The target was a bacterial AraC effector-binding domain-containing protein.

Target sequence: MEPVGFVTNPEYRLVGVQRRIRLDTADWTALWNGEYAPRMADVEASGEGDACLGCYFSTGETALVDFVMGKPARADAHPAEGLVLRDVPAANYAVFECSMSEIARTWRAIYSEWFPGSGLMEDESAPCIEQFRPGCHEGSVPVRIFVPVIIPEA

Starting minibinder sequence: MVEDEVEKLLKKIEEGREKAAEENPDFDIYQIPGVPVEFNGKRLIFNVFYNRETKKIGVFVAVFEGGKRKYYEFVAKDDEELRELLRELLEKV

Predicted structure:
Amino acid sequence: MEPVGFVTNPEYRLVGVQRRIRLDTADWTALWNGEYAPRMADVEASGEGDACLGCYFSTGETALVDFVMGKPARADAHPAEGLVLRDVPAANYAVFECSMSEIARTWRAIYSEWFPGSGLMEDESAPCIEQFRPGCHEGSVPVRIFVPVIIPEA
Amino acid sequence: MVEDEVEKLLKKIEEGREKAAEENPDFDIYQIPGVPVEFNGKRLIFNVFYNRETKKIGVFVAVFEGGKRKYYEFVAKDDEELRELLRELLEKV
Repeated sequence: MEPVGFVTNPEYRLVGVQRRIRLDTADWTALWNGEYAPRMADVEASGEGDACLGCYFSTGETALVDFVMGKPARADAHPAEGLVLRDVPAANYAVFECSMSEIARTWRAIYSEWFPGSGLMEDESAPCIEQFRPGCHEGSVPVRIFVPVIIPEA
Repeated sequence: MVEDEVEKLLKKIEEGREKAAEENPDFDIYQIPGVPVEFNGKRLIFNVFYNRETKKIGVFVAVFEGGKRKYYEFVAKDDEELRELLRELLEKV
């Protein structure tokens, strides 16, 4: 497995729904239906662009993350109560593509196969990101997975 | 010995550059996939990145020795500087 490319992203503000989630025991269907989906119209109102970003922020504890489903915030955003505005630092990313059904398998392959042999170092200051663009649920557009890595000149 | 390895690396980098740009047209940074090298009793993995906008060449090197891992990185403005920096790195390892 190989990344499809690398990008440098500038810093930005992410508006979204944040919940602290234990990755090894999470019931993602229940979390989505109960916690995230009901708030996505409010996220859309404060966000820009047509993609949604699932961002995994480290908490310092293994397997425990702050997961934000959100969008880059509009400059004039005034988010509804209960949403967060979270800083995403400037960082470089390895980019992988997969279908919606392959997301979990792709994450496993990234960390068990690609990363160990890559010789690269993860940038722990930035979140891992899943990008969902229009068409990804129908399979006409891939999901993109962004893994933060150290690249010289970034 | 150092010069021979530098030339091997440069050849691999050149062979990968055009192909990487072709396969990754949507991305600002072209990566030449990790180039494993055995040198001076150590295993090295070179990752070379070409920034399409700045035209600079970033190099990230993992050096594995005795179960330990050490990292080096540098940026070259062109291929001539890349050659010199690769030489300097290999003389240090």

All structures and binding outcomes here came from computational prediction, not from laboratory measurement.

Trial 1 introduced Q31L and Y71I. Binder Q31, in strand 1, had rested against target F6, and Y71, in strand 5, against target M121. If these mutations were made, binding would probably be compromised. The variant could not be placed reliably on the target, leaving the cause unclear, and the starting design remained the parent sequence.

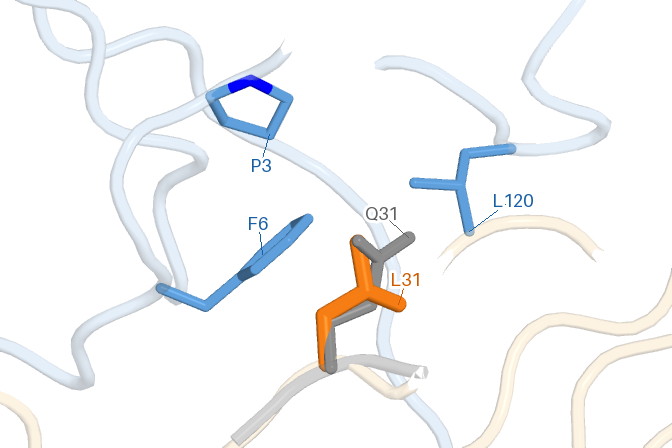
Q31L near target P3, F6 and L120, with the old side chain gray, the new one orange and target residues blue. Throughout, dashed lines are the polar contacts of just the one model drawn; the text follows the consensus of the predictions, so the two can differ.

Trial 2 combined Y71R and V75L in strand 5, where Y71 had contacted target M121 and V75 had met target P152 and E153. In silico, the pair lowered affinity sharply. No dependable bound structure emerged. A new charge beside methionine or extra bulk beside proline might have been responsible.

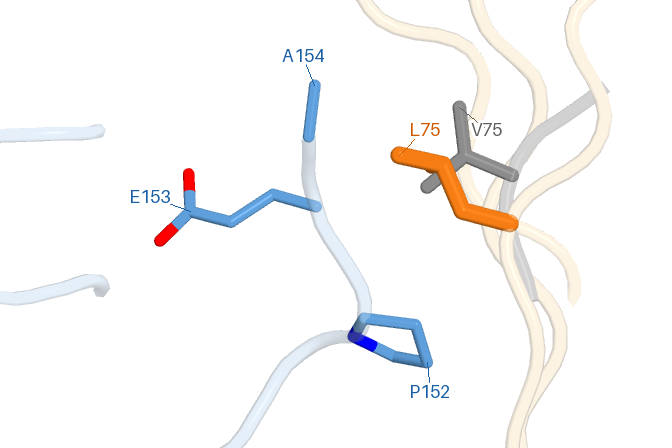
V75L near target P152, E153 and A154.

Trial 3 made N47S and F74Y. Binder N47, in strand 3, had hydrogen-bonded to the backbone of target S118 and touched L120, while F74 only grazed target P152. The variant was predicted to be a much worse binder than the parent sequence. Its placement was uncertain, but the shorter serine may have been unable to reach the S118 backbone.

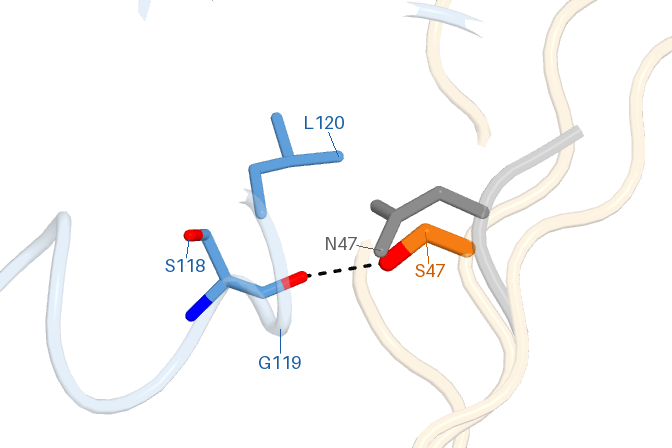
N47S near target S118, G119 and L120.

Trial 4 tested F27V and Q31R. The binder's loop residue F27 had covered target V4, G5, F6, V7 and V95, and Q31 had touched target F6. Predicted binding came out looser than for the parent sequence. The binding mode was unresolved, though valine would plausibly cover less of this nonpolar patch than a ring.

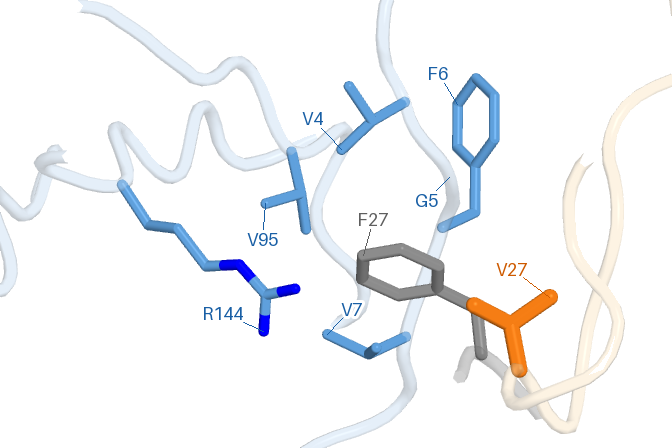
F27V, with the variant laid onto the earlier design's pose, near target V4, G5, F6, V7, V95 and R144.

Trial 5 paired F27Y, on that same patch, with F60V in strand 4, where phenylalanine had contacted target L120, M121, I150 and P152. With both mutations, binding would probably be improved. Y27 preserved the old ring's contacts, while V60 kept only target L120 and P152. A large side chain thus seemed unnecessary at 60, although the gain could not be assigned to either mutation. This variant became the parent sequence.

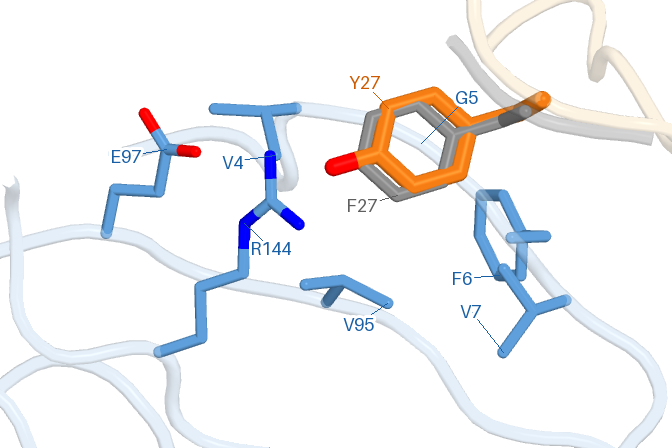
F27Y near target V4, G5, F6, V7, V95, E97 and R144.

Trial 6 introduced Q31L and N51V. Binder Q31 had lain against target F6, and N51, in strand 3, had no lasting target contact. In silico, affinity fell. L31 still met F6 and V51 brushed target E153, but binder Y27 lost target F6 and V60 lost target L120. The added hydrophobicity may have disturbed neighboring packing, and it was not kept.

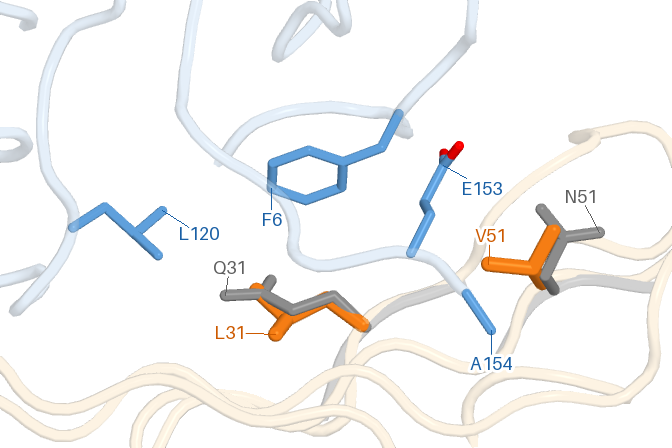
Q31L and N51V near target F6, L120, E153 and A154.

Trial 7 made G58N in strand 4 and F74N in strand 5, both at residues that had only skimmed target P152. The modelled variant was a far worse binder than the parent sequence. N58 reached target I151, but N74 made no stable contact and binder V75 lost target P152. Polar amides may have suited this nonpolar area poorly, or losing F74 may have unsettled the binder's sheet.

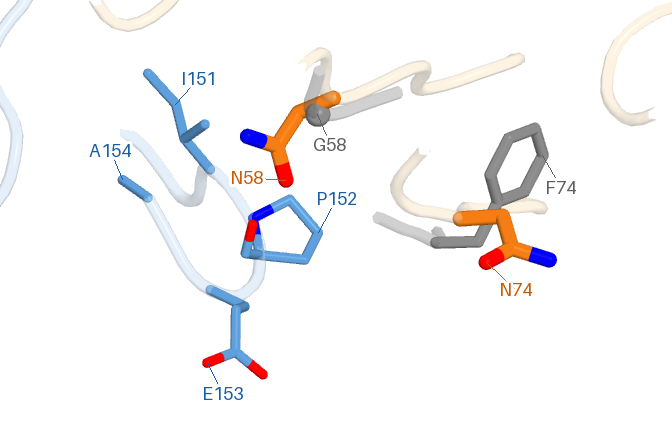
G58N and F74N near target I151, P152, E153 and A154.

Trial 8 combined Q31K and F49A. Both original residues had touched target F6, and F49, in strand 3, also reached target L120 and I151. The computed outcome was much looser binding. No trustworthy complex was obtained, but alanine would be expected to leave a gap where the ring had bridged those hydrophobic side chains.

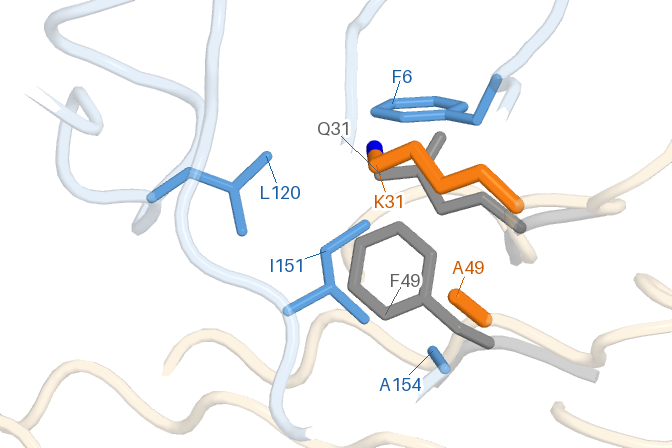
Q31K and F49A near target F6, L120, I151 and A154.

Trial 9 changed the same residues beside target F6, this time with Q31V and F49Y. If these were made, binding would probably be severely compromised. Again the binder's position was uncertain. Tyrosine might have pushed a hydroxyl into a greasy site, but position 31 changed in both this trial and the previous one, so the role of F49 was not isolated.

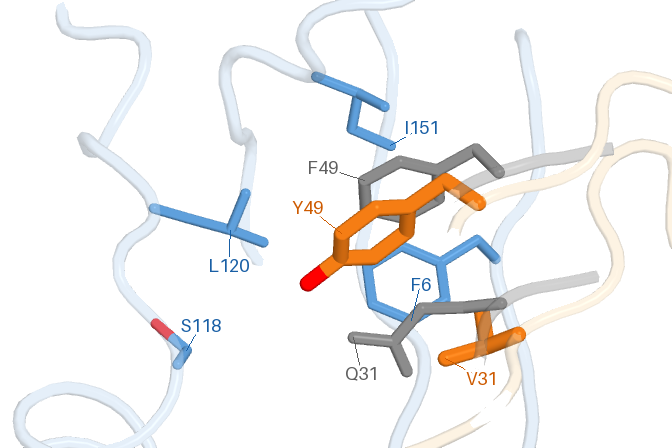
F49Y and Q31V near target F6, S118, L120 and I151.

Trial 10 tested V59I and Y71R. Binder V59, in strand 4, had made marginal contact with target P152, and Y71 had leaned on target M121. In silico, affinity dropped steeply. Both new residues kept those contacts. Binder N24 gained a hydrogen bond to the backbone of target V4, while I45 lost target G119. Since isoleucine and arginine at 71 appeared only in poorer variants, M121 may have preferred an aromatic partner.

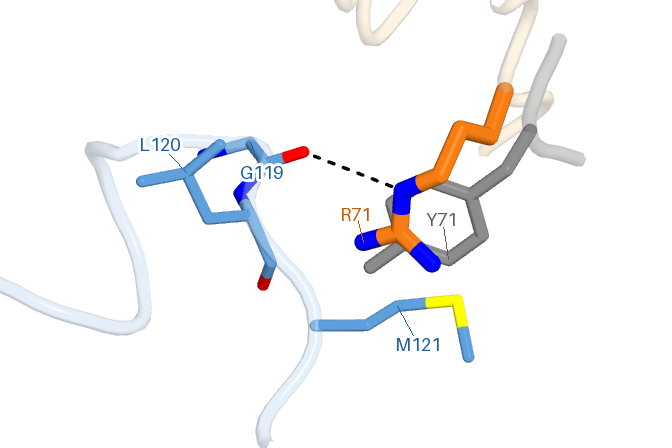
Y71R near target G119, L120 and M121.

Trial 11 made Y27Q and V60L. Binder Y27 had covered target V4 through V7 and V95, and V60 had met target L120 and P152. This was predicted to be a worse binder than the parent sequence. L60 kept valine's contacts, but Q27 only grazed target F6, and binder I29 lost F6. Binder Y71 gained a hydrogen bond to the target L120 backbone, apparently too little to compensate. As in trial 4, the result suggested that position 27 needed a ring.

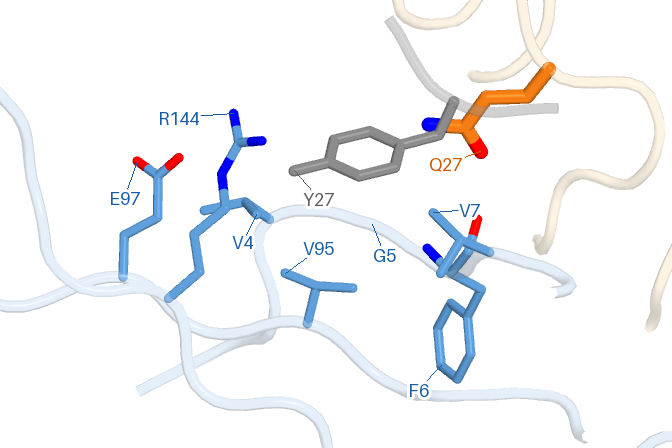
Y27Q near target V4, G5, F6, V7, V95, E97 and R144.

Trial 12 introduced E5I and D28N. Binder E5, in helix 1, had no consistent target contact, and the loop residue D28 had brushed target F6. Predicted binding was much tighter than for the parent sequence. I5 stayed off the interface, while N28 hydrogen-bonded to both the backbone and side chain of target T8. Binder I29 gained a backbone-to-backbone hydrogen bond with target F6. Target R144 now formed a salt bridge with binder D26 and a hydrogen bond with Y27, which lost target V7.

Unlike aspartate, asparagine can donate side-chain hydrogen bonds, which may have seated the loop along the target's strand, although E5I could also have contributed. The variant became the parent sequence.

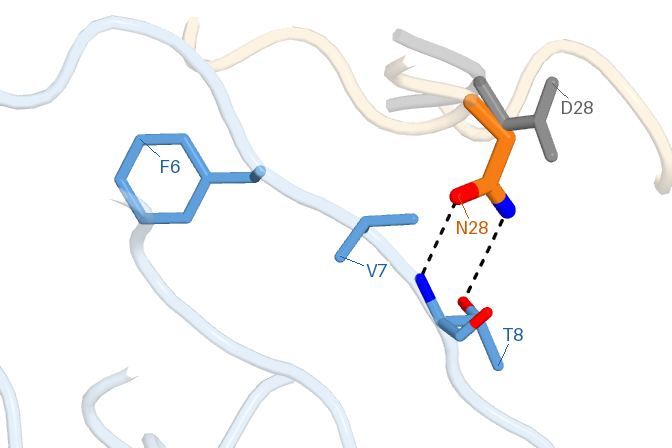
D28N near target F6, V7 and T8.

Trial 13 paired N47D with K56M. Binder N47 had bonded to the target S118 backbone and touched L120, and K56, in strand 4, had contacted target A154. With this pair, binding would probably be badly compromised. M56 retained A154 and D47 retained L120, but the S118 bond disappeared. Binder I45 also lost target G119, and E73 lost target M121. Together with N47S, this suggested a need for a donor with asparagine's reach, and the parent sequence stayed unchanged.

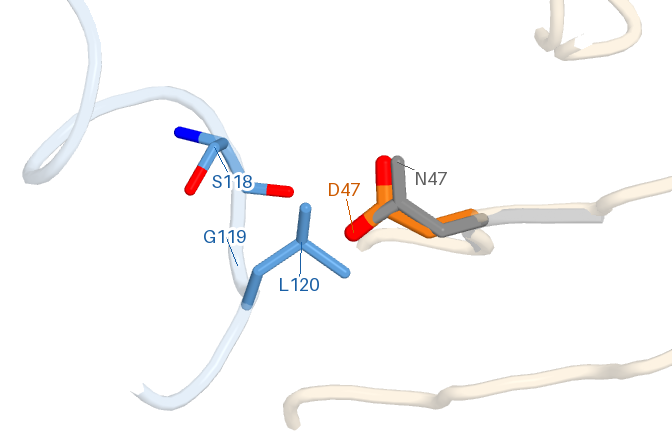
N47D near target S118, G119 and L120.

Trial 14 made D26Q and N28D. Binder D26 had formed the salt bridge with target R144, and N28 the hydrogen bonds with target T8. In silico, affinity fell substantially. Neither new residue held a stable contact. Binder Y27 regained target V7 but lost its R144 bond, and I29 lost target N92 and I151. Removing both the charge at 26 and the donor at 28 probably undid the loop's polar anchoring.

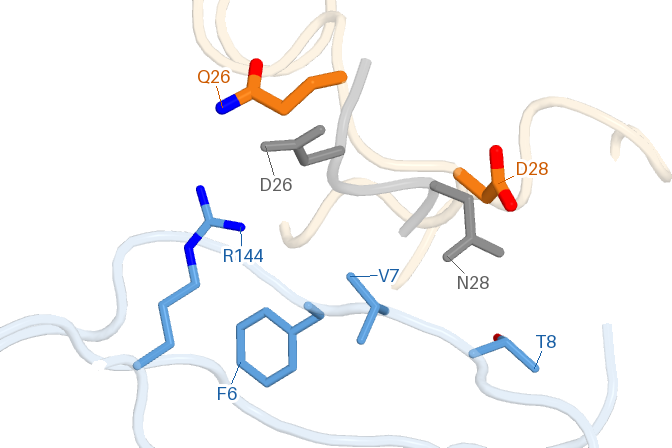
N28D and D26Q near target F6, V7, T8 and R144.

Trial 15 replaced glycines with G34H and G58P. Binder G34, in a loop, had no persistent target contact, and G58 had skimmed target P152. The modelled variant was a better binder than the parent sequence. H34 lightly touched target G117, and P58 nestled against target I151 and P152, although binder V60 lost P152 and E73 lost target M121. Proline's nonpolar ring may have suited this spot better than glycine or the asparagine of trial 7, but its effect was not separated from that of H34. Both mutations entered the parent sequence.

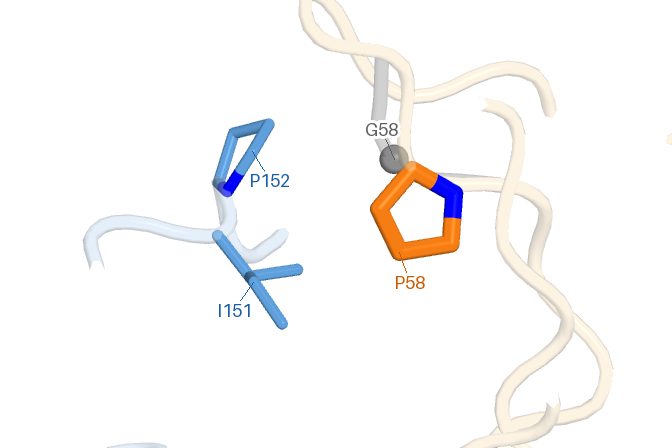
G58P near target I151 and P152.

Trial 16 tested D26E and I29L. Binder D26 had paired with target R144. I29, in strand 1, had shared a backbone hydrogen bond with target F6 and contacted F6, N92 and I151. Predicted binding was about on par with the parent sequence, which was retained. E26 preserved the salt bridge, and L29 kept everything except I151, so these conservative changes appeared to be tolerated.

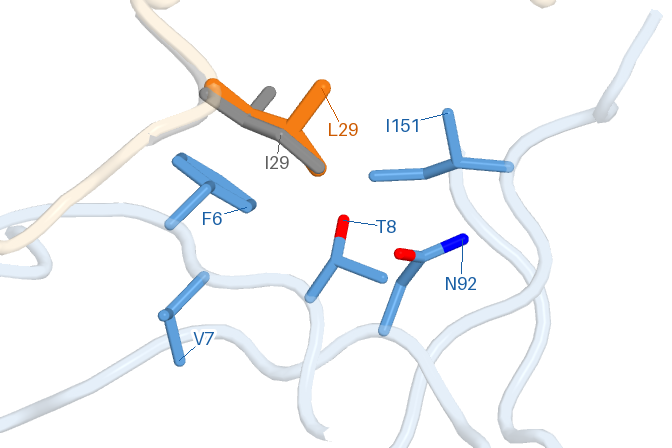
I29L near target F6, V7, T8, N92 and I151.

The best design came from trial 15 and carried E5I, F27Y, D28N, G34H, G58P and F60V. It was predicted to bind far better than the starting design, with a confidently modelled interface.

Final sequence: MVEDIVEKLLKKIEEGREKAAEENPDYNIYQIPHVPVEFNGKRLIFNVFYNRETKKIPVVVAVFEGGKRKYYEFVAKDDEELRELLRELLEKV

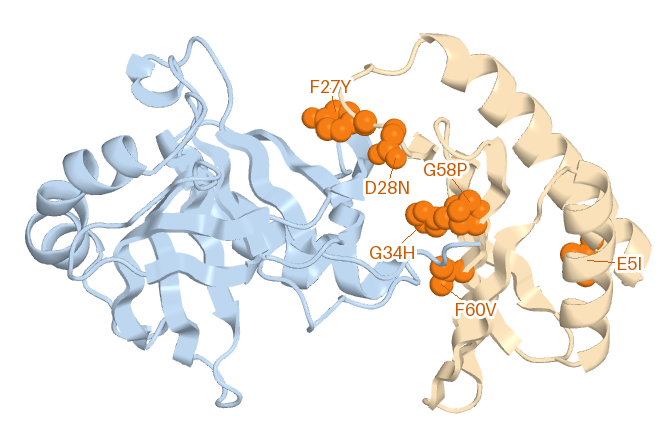
The whole final complex, with the target pale blue, the binder pale orange and side chains that differ from the start as orange spheres.

Because mutations came in pairs, preferences at single positions remained inferences. Along the target's N-terminal strand, the predictions favored an aromatic residue at binder position 27 over target V4, G5, F6 and V95, with tyrosine also bonding to target R144. They favored an acid at 26 facing R144, asparagine at 28 for target T8, and isoleucine or leucine at 29, with backbone pairing to target F6.

On the binder's sheet, they favored F49 amid target F6, L120 and I151, N47 bonding to the target S118 backbone, and Y71 against target M121. Compact nonpolar residues fitted around these: P58 at target I151 and P152, V60 at target L120, and V75 along the target's C-terminal tail. The predictions disfavored variants that removed the rings at 27, 49 or 71, added a hydroxyl at 49, put aspartate at 28 or 47, shortened N47, or replaced Q31 or F74.